Mutations in an antibody Fv modelled against a DUF3006 protein

An aspartate in a short loop between two strands marks the site examined here. It belongs to a DUF3006 domain-containing protein from Halalkalibacter oceani, and the sequence used may be one domain of that protein. All structures are computer models, and all effects on binding are predicted from them, not measured.

Target: MKAVIDRIVDQAFVVLLVGTEEKEMIFPKEAFSFPVKEGLQLDIELAGDQLLRAKKADTPNKADPLERLRKRQHSRYKRKER

Starting Fv: VH: QVQLVQSGAEVKKPGASVKVSCKASGYTFSNGLLSWVRQAPGQGLEWMGVIIGSDATRYAQKLQGRVTMTTDTSTSTAYMELRSLRSDDTAVYYCARYKRNADAVWGQGTTVTVSS VL: DIQMTQSPSSLSASVGDRVTITCRASEDISKYLSWYQQKPGKAPKLLIYAASKLQTGVPSRFSGSGSGTDFTLTISSLQPEDFATYYCQQTYQRSTFGQGTKLEIK

A model of the two together, with the target as the first chain:
């Protein structure tokens, strides 16, 4: 499934926005086998709250960047999401 | 609605320990950030550390070795324990949660007084 | 640790004034900077996150700017309820707060 790195907290904790619903999930930086930075697009595998696998996506913003931006603004208006 | 309710005020002697609780309602601890911040009388805010989910922690350098942050997910309660108390540990202690920017929520604070 | 230096430490202003408070980081923290308001006896309240994004429910007279090491909080027209102490916070690495700026009524 698709995710994007939204931010990195304390240089140690990676906050992902997961899927088209942009569910916030947080993982230690060590769970990633590659350098992480804000905005990096990922393909991930989950088991519940556990990150099984993550890799850089081949096509950045493939999940419709305009639609993702509109969803963030809508969620922010109704609930304010980070 | 997310709320954080902290344990009551404490008076301690130097060398003792204190354990402050922070009970959450309206959300689940298992996948979020919880910070602990303290404020000495008349002073600024001091970050103490952060716990992520149930067990990942990062502490302020000056407190490393004296502080332990934990959670009990069955009771939705976080704990901060500070050991080997000194008089300059006298402060109001806050727990704080900010998930999804709109829910930047602080506990009411817990006054800890350390005096001989 | 990353040191956060606020300026000024205190200031006096009148209702309707434009106020600017600055925060300087000892190293590049990108946009990982938040601003808080605190009134006596109360927990801090988040105003601005990610350097410039306004928290829900915060009046639009508050704005934030900056990236890297230099950051600014601006209150465009002071209201009576804005007299408080303001803190910046970096969350880039082992979070730290600025020392605070006390804003008093003139």
């Amino acid at each position: 499934m698709k995710a994007v790195i939204d931010r990195i907290v304390d240089q140690a904790f990676v906050v992902l926005l997961v899927g088209t619903e942009e569910k916030e999930m947080i993982f230690p930086k060590e769970a990633f086998s590659f350098p992480v930075k804000e905005g990096l697009q990922l393909d991930i595998e989950l088991a519940g709250d556990q990150l099984l696998r993550a890799k850089k996506a081949d096509t950045p913003n493939k999940a419709d960047p305009l639609e993702r931006l509109r969803k963030r603004q809508h969620s922010r208006y109704k609930r304010k999401e980070r | 609605q997310v709320q954080l309710v902290q344990s009551g005020a404490e008076v301690k002697k130097p060398g003792a320990s204190v354990k402050v609780s922070c009970k959450a309602s309206g959300y689940t601890f298992s996948n979020g950030l919880l910070s602990w911040v303290r404020q000495a009388p008349g002073q600024g805010l001091e970050w103490m550390g952060v716990i992520i989910g149930s067990d990942a922690t990062r502490y302020a350098q000056k407190l490393q070795g004296r502080v332990t942050m934990t959670t009990d997910t069955s009771t939705s309660t976080a704990y901060m324990e500070l050991r080997s108390l000194r008089s300059d540990d006298t402060a109001v202690y806050y727990c704080a949660r900010y998930k999804r920017n709109a829910d930047a929520v602080w506990g009411q604070g817990t006054t800890v007084t350390v005096s001989s | 640790d990353i040191q956060m230096t606020q300026s000024p430490s205190s200031l006096s202003a009148s209702v309707g004034d434009r106020v600017t408070i600055t925060c300087r980081a000892s190293e590049d923290i990108s946009k990982y900077l938040s601003w808080y308001q605190q009134k006596p006896g109360k927990a801090p309240k988040l105003l601005i996150y990610a350097a410039s994004k306004l928290q829900t429910g915060v009046p639009s007279r508050f704005s934030g700017s900056g990236s890297g090491t230099d950051f600014t909080l601006t209150i465009s027209s002071l209201q009576p309820e804005d007299f408080a102490t303001y803190y910046c916070q970096q969350t880039y690495q082992r979070s730290t707060f600025g020392q605070g700026t006390k804003l008093e009524i003139k």

Heavy- and light-chain residues carry the prefixes H: and L:, while target residues have none. Numbering is sequential along each chain. In the starting model, the loop aspartate, D10, meets H:R58 and the backbone of CDR-L3. H:L33 and H:I52 cover the hydrophobic strand residues V9, F13 and I26, and L:Y32 lies against I8 and E38. This design is the first lead.

Round 1. H:R58D/H:Y98Q/H:D103N/L:K53L is predicted to be unfavorable for binding. Of the original residues, only H:R58 in CDR-H2 engages the target consistently, lying against F13 and forming a salt bridge with D10. The variant cannot be placed reliably. An aspartate facing D10 would turn attraction into repulsion, a plausible cause, although the other mutations may contribute. The lead is unchanged.

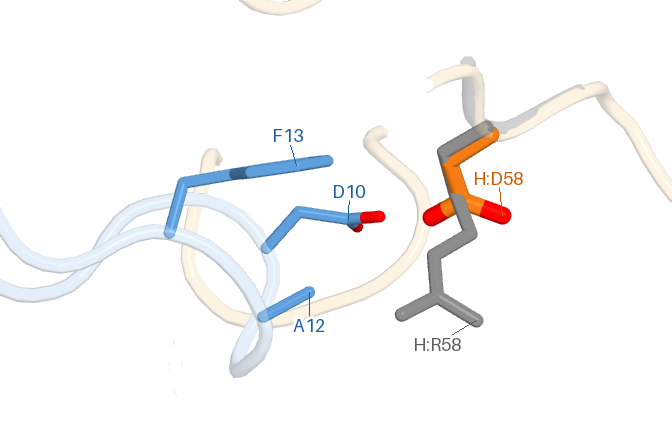
H:R58D near target D10, A12 and F13, with the variant laid onto the earlier pose; close-ups show old side chains in gray, new ones in orange and target residues in blue. Here and below, any dashes link polar atoms that lie close in one sampled model; the discussion ignores those that don't recur across predictions.

Round 2. When H:A102V/H:D103M is introduced into the current lead, predicted binding holds about steady. Neither CDR-H3 position maintains contact with the target before or after, although the Fv settles somewhat differently. The added hydrophobic surface apparently finds nothing to cover, and the pair is not kept.

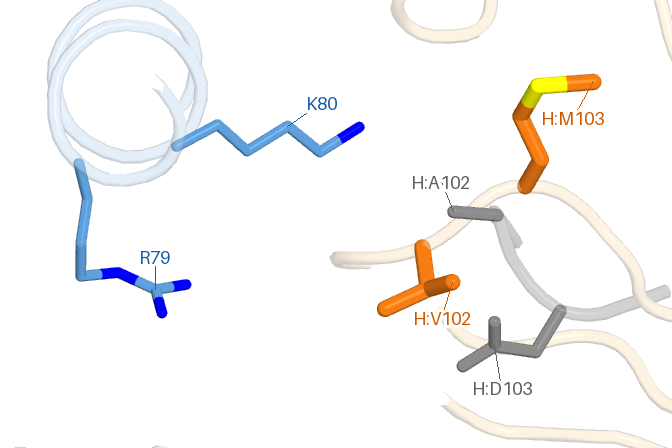
H:A102V/H:D103M with target R79 and K80.

Round 3. For L:K31Y/L:Y32W/L:Q55W/L:T56N, computed affinity goes down. In the lead, L:Y32 of CDR-L1 rests against I8 and E38 and hydrogen bonds to both E38 and the I8 backbone, while the other three positions have no lasting partner. The variant yields no dependable complex. Tryptophan is bulkier and lacks the hydroxyl, so it may not reproduce those bonds, but its effect is not isolated. The set is discarded.

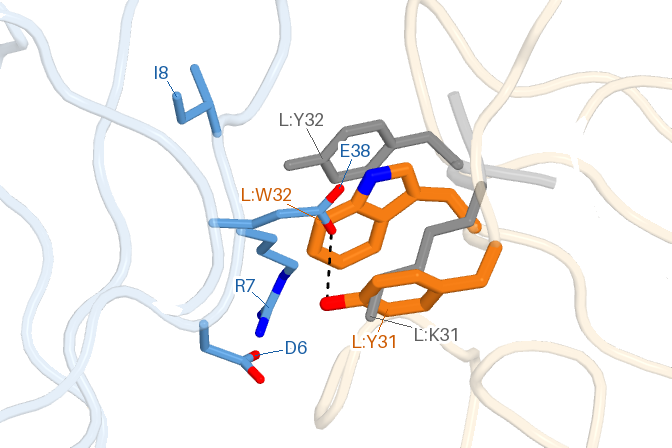
L:Y32W and L:K31Y with target D6, R7, I8 and E38.

Round 4. The result for H:K99T/L:Y32F is that predicted binding deteriorates. The lead has H:K99 of CDR-H3 against E24, and the variant's placement is too uncertain to assign contacts. Phenylalanine keeps the ring of L:Y32 but removes its hydroxyl, which suggests that a ring alone may not suffice. Shortening and neutralizing the lysine beside an acidic residue could also account for the decline. Neither mutation is retained.

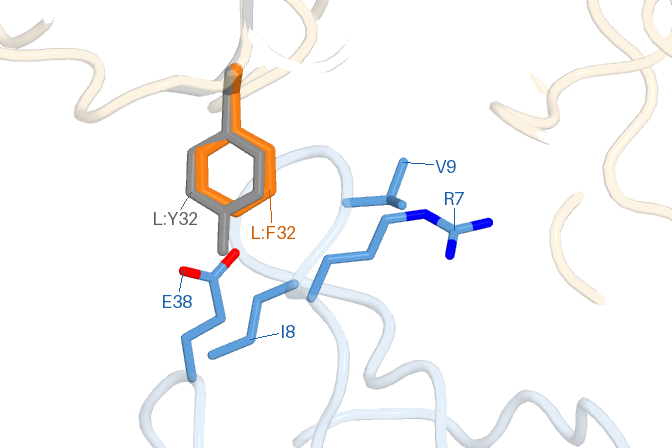
L:Y32F, laid onto the earlier pose, with target R7, I8, V9 and E38.

Round 5. Engineered into the current lead, H:L33K/H:N101L loosens binding in the prediction. H:L33 in CDR-H1 normally covers V9 and I26, whereas H:N101 has no regular contact. No reliable arrangement emerges for the variant. Burying a charged amine against aliphatic side chains is costly, making the lysine the likelier cause. The lead stays as it is.

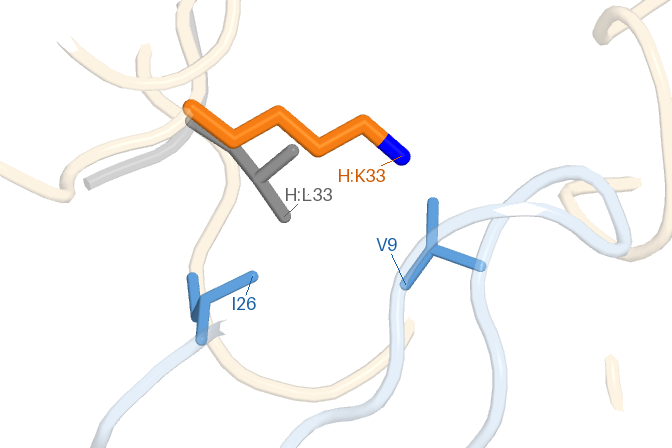
H:L33K, laid onto the earlier pose, with target V9 and I26.

Round 6. Compared with the current lead, the Fv carrying H:V50T/L:Y32L shows a loss of predicted affinity. H:V50 in CDR-H2 has no consistent contact at this stage, and the variant's binding mode is unresolved. Leucine offers neither the ring nor the hydroxyl that L:Y32 presents to I8 and E38. A need for tyrosine would fit rounds 3 and 4 as well, though each includes other changes. The pair is dropped.

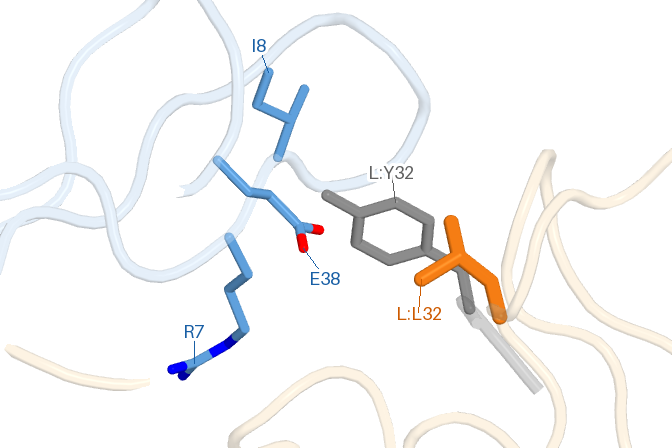
L:Y32L with target R7, I8 and E38.

Round 7. L:T91Q is predicted to be roughly neutral for binding. The original CDR-L3 threonine only grazes I8 and D10. With glutamine, the Fv repositions, the main chain at this position hydrogen bonds to that of D10, and H:S30 gains a hydrogen bond to D49. The contacts do not explain why these additions bring no net benefit. Threonine is retained.

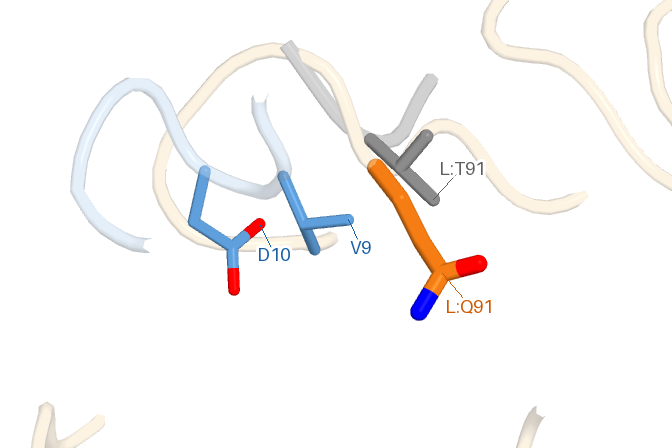
L:T91Q with target V9 and D10.

Round 8. When L:K31D/L:Q93D is introduced, predicted binding improves greatly. L:K31 has no stable partner, but L:D31 forms a salt bridge with R7 and also hydrogen bonds to it through the backbone. L:D93 lies against Q11, which the glutamine only brushes. As the Fv reorients, H:S30 and H:N31 reach D49 and H:Y98 meets I26. Charge complementarity with R7 is an attractive explanation, although the two mutations share the credit. This variant becomes the current lead.

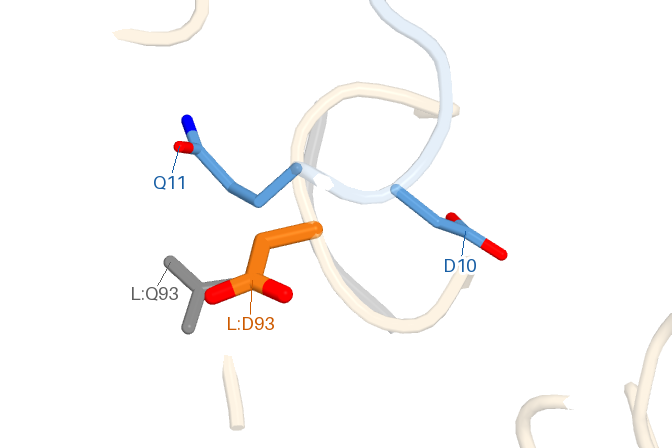
L:Q93D with target D10 and Q11, the old binder laid onto the new pose.

Round 9. For H:A56M/H:Y98W/L:Y32G/L:Y92H, computed affinity falls sharply. All four positions touch the target in the lead: H:A56 at P28, H:Y98 at V9 and I26, L:Y32 at R7, I8 and E38, and L:Y92 at D10 and Q11. The variant has no trustworthy placement. Glycine removes the entire L:Y32 side chain, while the larger heavy-chain residues may crowd the strands. The causes cannot be separated, and the set is rejected.

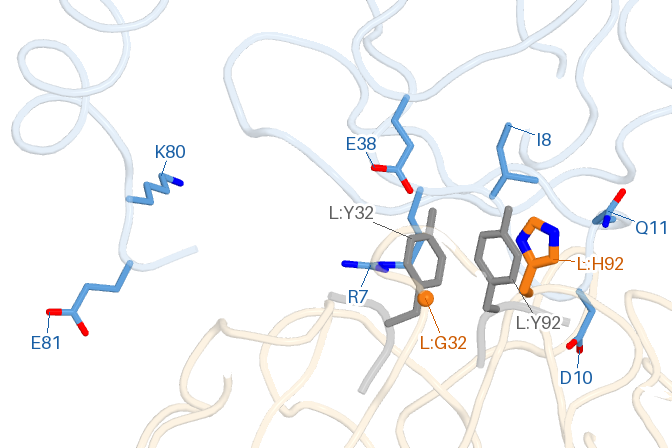
L:Y92H and L:Y32G with target R7, I8, D10, Q11, E38, K80 and E81.

Round 10. The result for H:N101G is that predicted binding improves. In the lead, this CDR-H3 asparagine lies against R7 and hydrogen bonds to it, whereas glycine keeps only a marginal contact. The Fv adjusts its position, and H:R58 gains close contact with D10. The benefit belongs to this single mutation, perhaps because a smaller, more flexible residue lets the surrounding loops seat better. It is carried forward.

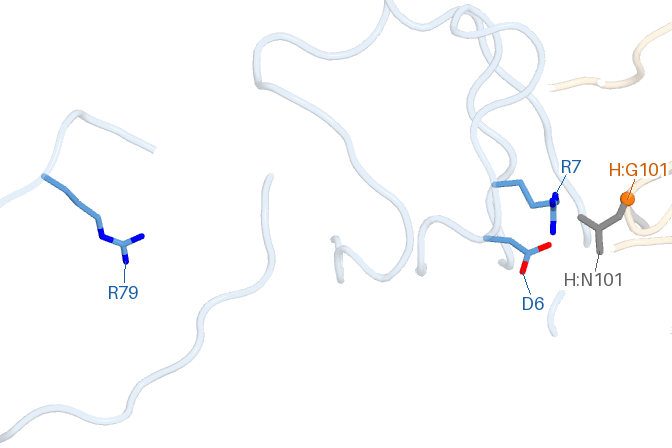
H:N101G with target D6, R7 and R79.

Round 11. Engineered into the current lead, H:G101N/L:D31K weakens modelled binding. Both mutations restore starting residues. L:K31 loses the aspartate's salt bridge and hydrogen bond to R7, and H:N101 only skims R7 and E81. Elsewhere, H:R100 reaches E81, but H:R58 gives up its salt bridge with D10 and H:Y98 leaves V15. The decline agrees with rounds 8 and 10, without showing how much each reversion costs. Glycine and aspartate remain.

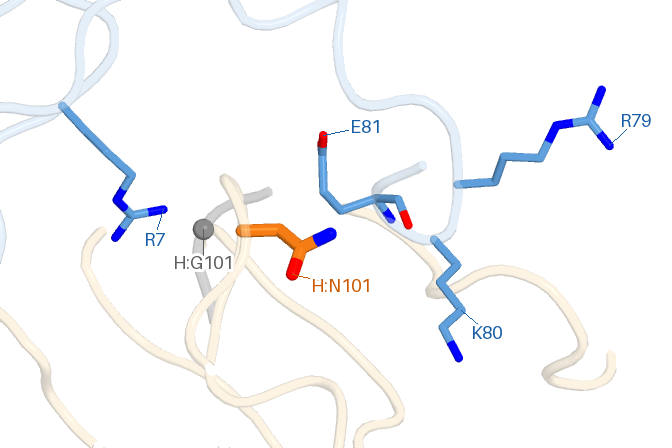
H:G101N with target R7, R79, K80 and E81, the old binder laid onto the new pose.

Round 12. Compared with the current lead, the Fv carrying H:A56L/L:Y92T shows a large loss of predicted affinity. In the lead, H:A56 sits at the edge of F13 and P28, while L:Y92 covers Q11 and pairs its backbone with those of D10 and Q11. The variant cannot be docked with confidence. A β-branched threonine might distort that pairing, or leucine might not fit near P28. Neither is adopted.

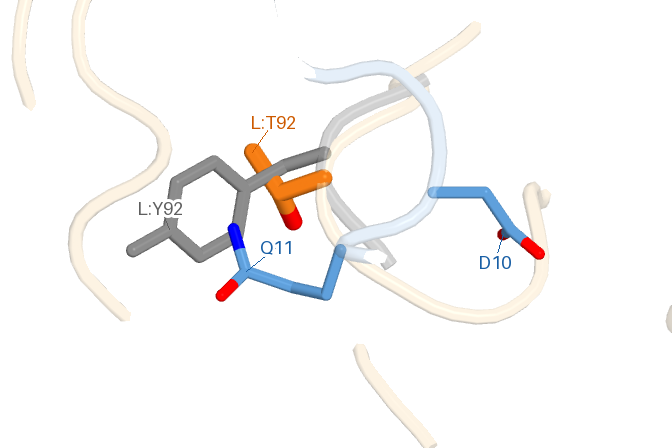
L:Y92T, laid onto the earlier pose, with target D10 and Q11.

Round 13. H:I52L/H:R58K/H:K99Y/L:K53N is predicted to be favorable for binding. H:L52 covers F13, I26, F27 and P28, as the isoleucine does. H:K58 keeps contact with F13 and the hydrogen bond to the D10 backbone, but loses the salt bridge and the contact with A12. H:Y99, like the lysine, only grazes E24, and L:N53 newly approaches S75 and R76. L:D31 loses its backbone bond to R7, while L:D93 no longer sits close to the like-charged D10. Reduced repulsion may help, but the contacts give no clear explanation. All four mutations enter the lead.

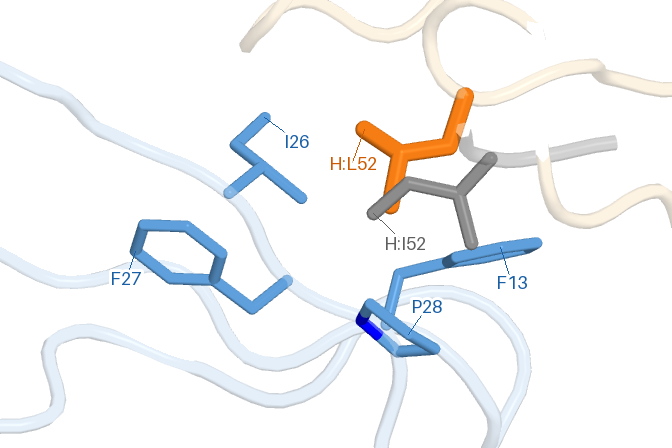
H:I52L with target F13, I26, F27 and P28.

Round 14. When H:A56R/H:Y98Q/H:R100F/L:Y32L is introduced, predicted binding declines steeply. Some contacts are added: H:R56 rests on P28, H:F100 lies against E24 and gains a backbone bond to R7, and H:N31 bonds to the I26 backbone. However, H:Q98 fails to cover V9 and I26 as tyrosine does, and L:L32 touches only R7, forfeiting the hydrogen bonds to I8 and E38. The loss of the tyrosines probably outweighs the additions. The lead is unchanged.

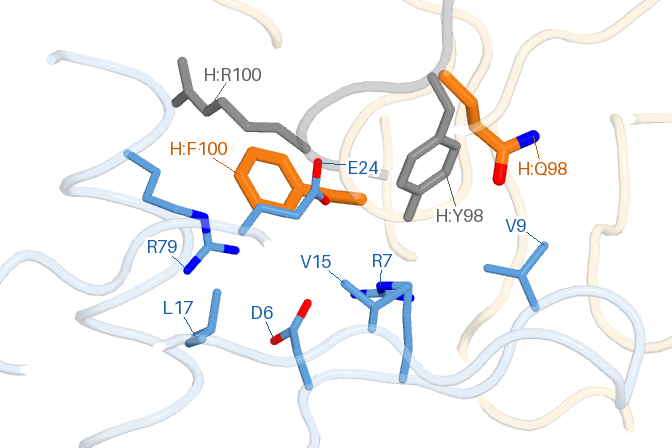
H:R100F and H:Y98Q with target D6, R7, V9, V15, L17, E24 and R79.

Round 15. For H:Y98V/H:Y99N, computed affinity goes down. H:N99 gains a hydrogen bond to E24, but H:V98 only brushes E24 and I26, giving up the tyrosine's close fit against V9 and I26. Valine is hydrophobic yet apparently too short to span this patch, and the new polar contact does not appear to compensate. Both tyrosines stay.

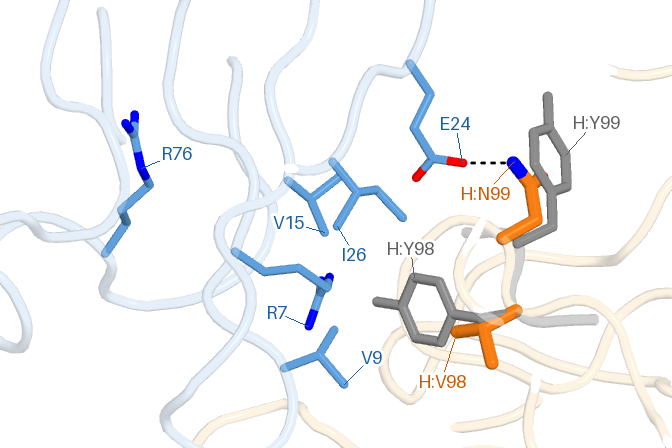
H:Y98V/H:Y99N with target R7, V9, V15, E24, I26 and R76.

Round 16. The result for H:V50Q is that predicted binding deteriorates severely. In the current lead, H:V50 sits against F13, and this mutation alone leaves the complex without a well-defined arrangement. A longer, polar side chain probably fits poorly against the phenyl ring and may disturb neighboring Fv residues. The threonine of round 6 also adds polarity here, though it is not tested alone. Valine is kept.

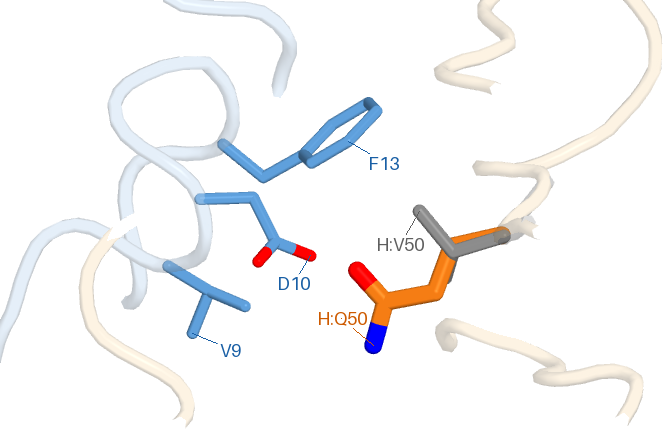
H:V50Q, laid onto the earlier pose, with target V9, D10 and F13.

Round 17. Engineered into the current lead, H:D55G/L:R94Y tightens predicted binding. Position H:55 in CDR-H2 has no persistent contact in either form, and L:Y94 keeps the arginine's hydrogen bond to D10, which is made through the Fv backbone. Elsewhere, H:Y99 closes onto E24 while H:L33 leaves I26. These small changes do not clearly explain the gain, which may come from altered loop conformations. Both mutations are carried forward.

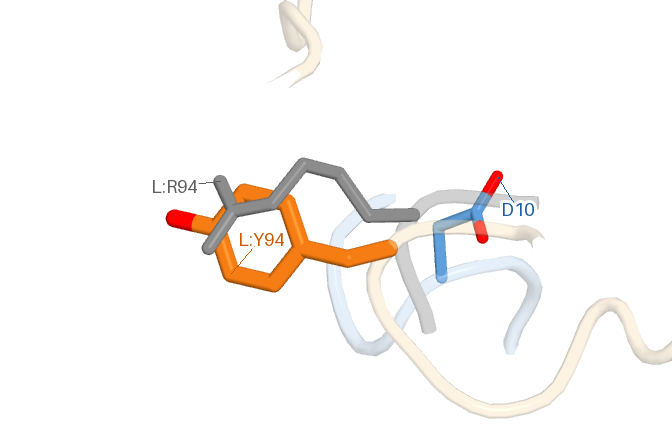
L:R94Y with target D10.

Round 18. Compared with the current lead, the Fv carrying H:T28R/H:L33F shows a large loss of predicted affinity. H:R28 in CDR-H1 forms a salt bridge with D49 but brings its charge near K23, which threonine only grazes. H:F33 contacts V9 and I26 in place of V9 and F13. The Fv moves, H:N31 loses its hydrogen bonds to the I26 and D49 backbones, and H:Y98 leaves I26. The larger ring may wedge the surfaces apart, though repulsion from K23 could also contribute. The pair is rejected.

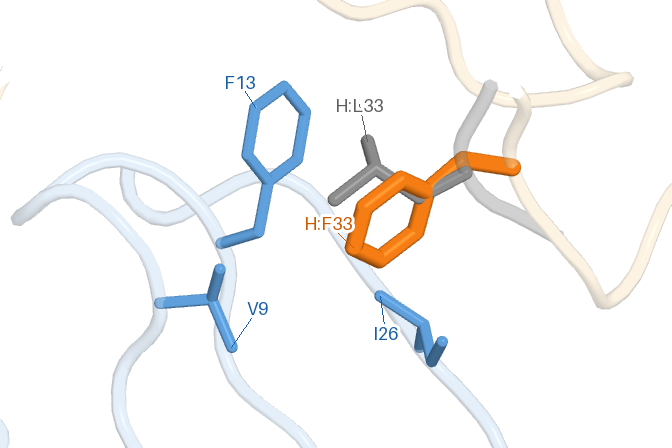
H:L33F with target V9, F13 and I26.

The best design overall is the round 17 lead, which has a confidently modelled interface and is predicted to bind far better than the start. It carries H:I52L/H:D55G/H:R58K/H:K99Y/H:N101G and L:K31D/L:K53N/L:Q93D/L:R94Y.

Final Fv: VH: QVQLVQSGAEVKKPGASVKVSCKASGYTFSNGLLSWVRQAPGQGLEWMGVILGSGATKYAQKLQGRVTMTTDTSTSTAYMELRSLRSDDTAVYYCARYYRGADAVWGQGTTVTVSS VL: DIQMTQSPSSLSASVGDRVTITCRASEDISDYLSWYQQKPGKAPKLLIYAASNLQTGVPSRFSGSGSGTDFTLTISSLQPEDFATYYCQQTYDYSTFGQGTKLEIK

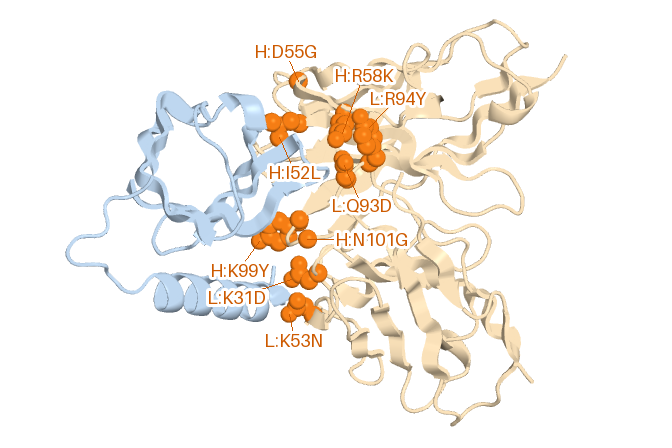
The final complex, with the target in pale blue, the Fv in pale orange and side chains that differ from the start as orange spheres.

For this target, the predictions favor a binder that holds the D10–Q11 loop largely through backbone hydrogen bonds, supplied here by L:T91, L:Y92, L:Y94 and L:S95. Arginine or lysine suits H:58 beside D10, and a salt bridge there appears dispensable. At the neighboring site, the preferred residues are an aspartate at L:31, paired with R7 and R76, and a tyrosine at L:32, bonded to E38 and the I8 backbone. Glycine is favored over asparagine at H:101, near R7.

On the face formed by V9, F13, I26 and P28, the models favor closely fitted nonpolar surfaces: leucine at H:33, valine at H:50, leucine or isoleucine at H:52, alanine at H:56 and the ring of H:Y98. Around the edge, H:S30 and H:N31 bond to D49, H:N31 also pairs with the I26 backbone, and H:R100 reaches E24, R79 and K80.

The clearest predicted liability is glutamine at H:50, against F13. Evidence from combined mutations also argues against replacing L:Y32, L:Y92 or H:Y98, enlarging H:A56, putting charge or extra bulk at H:33, and placing an acid at H:58. In these models, an added hydrogen bond or salt bridge is seldom worth disturbing the central fit.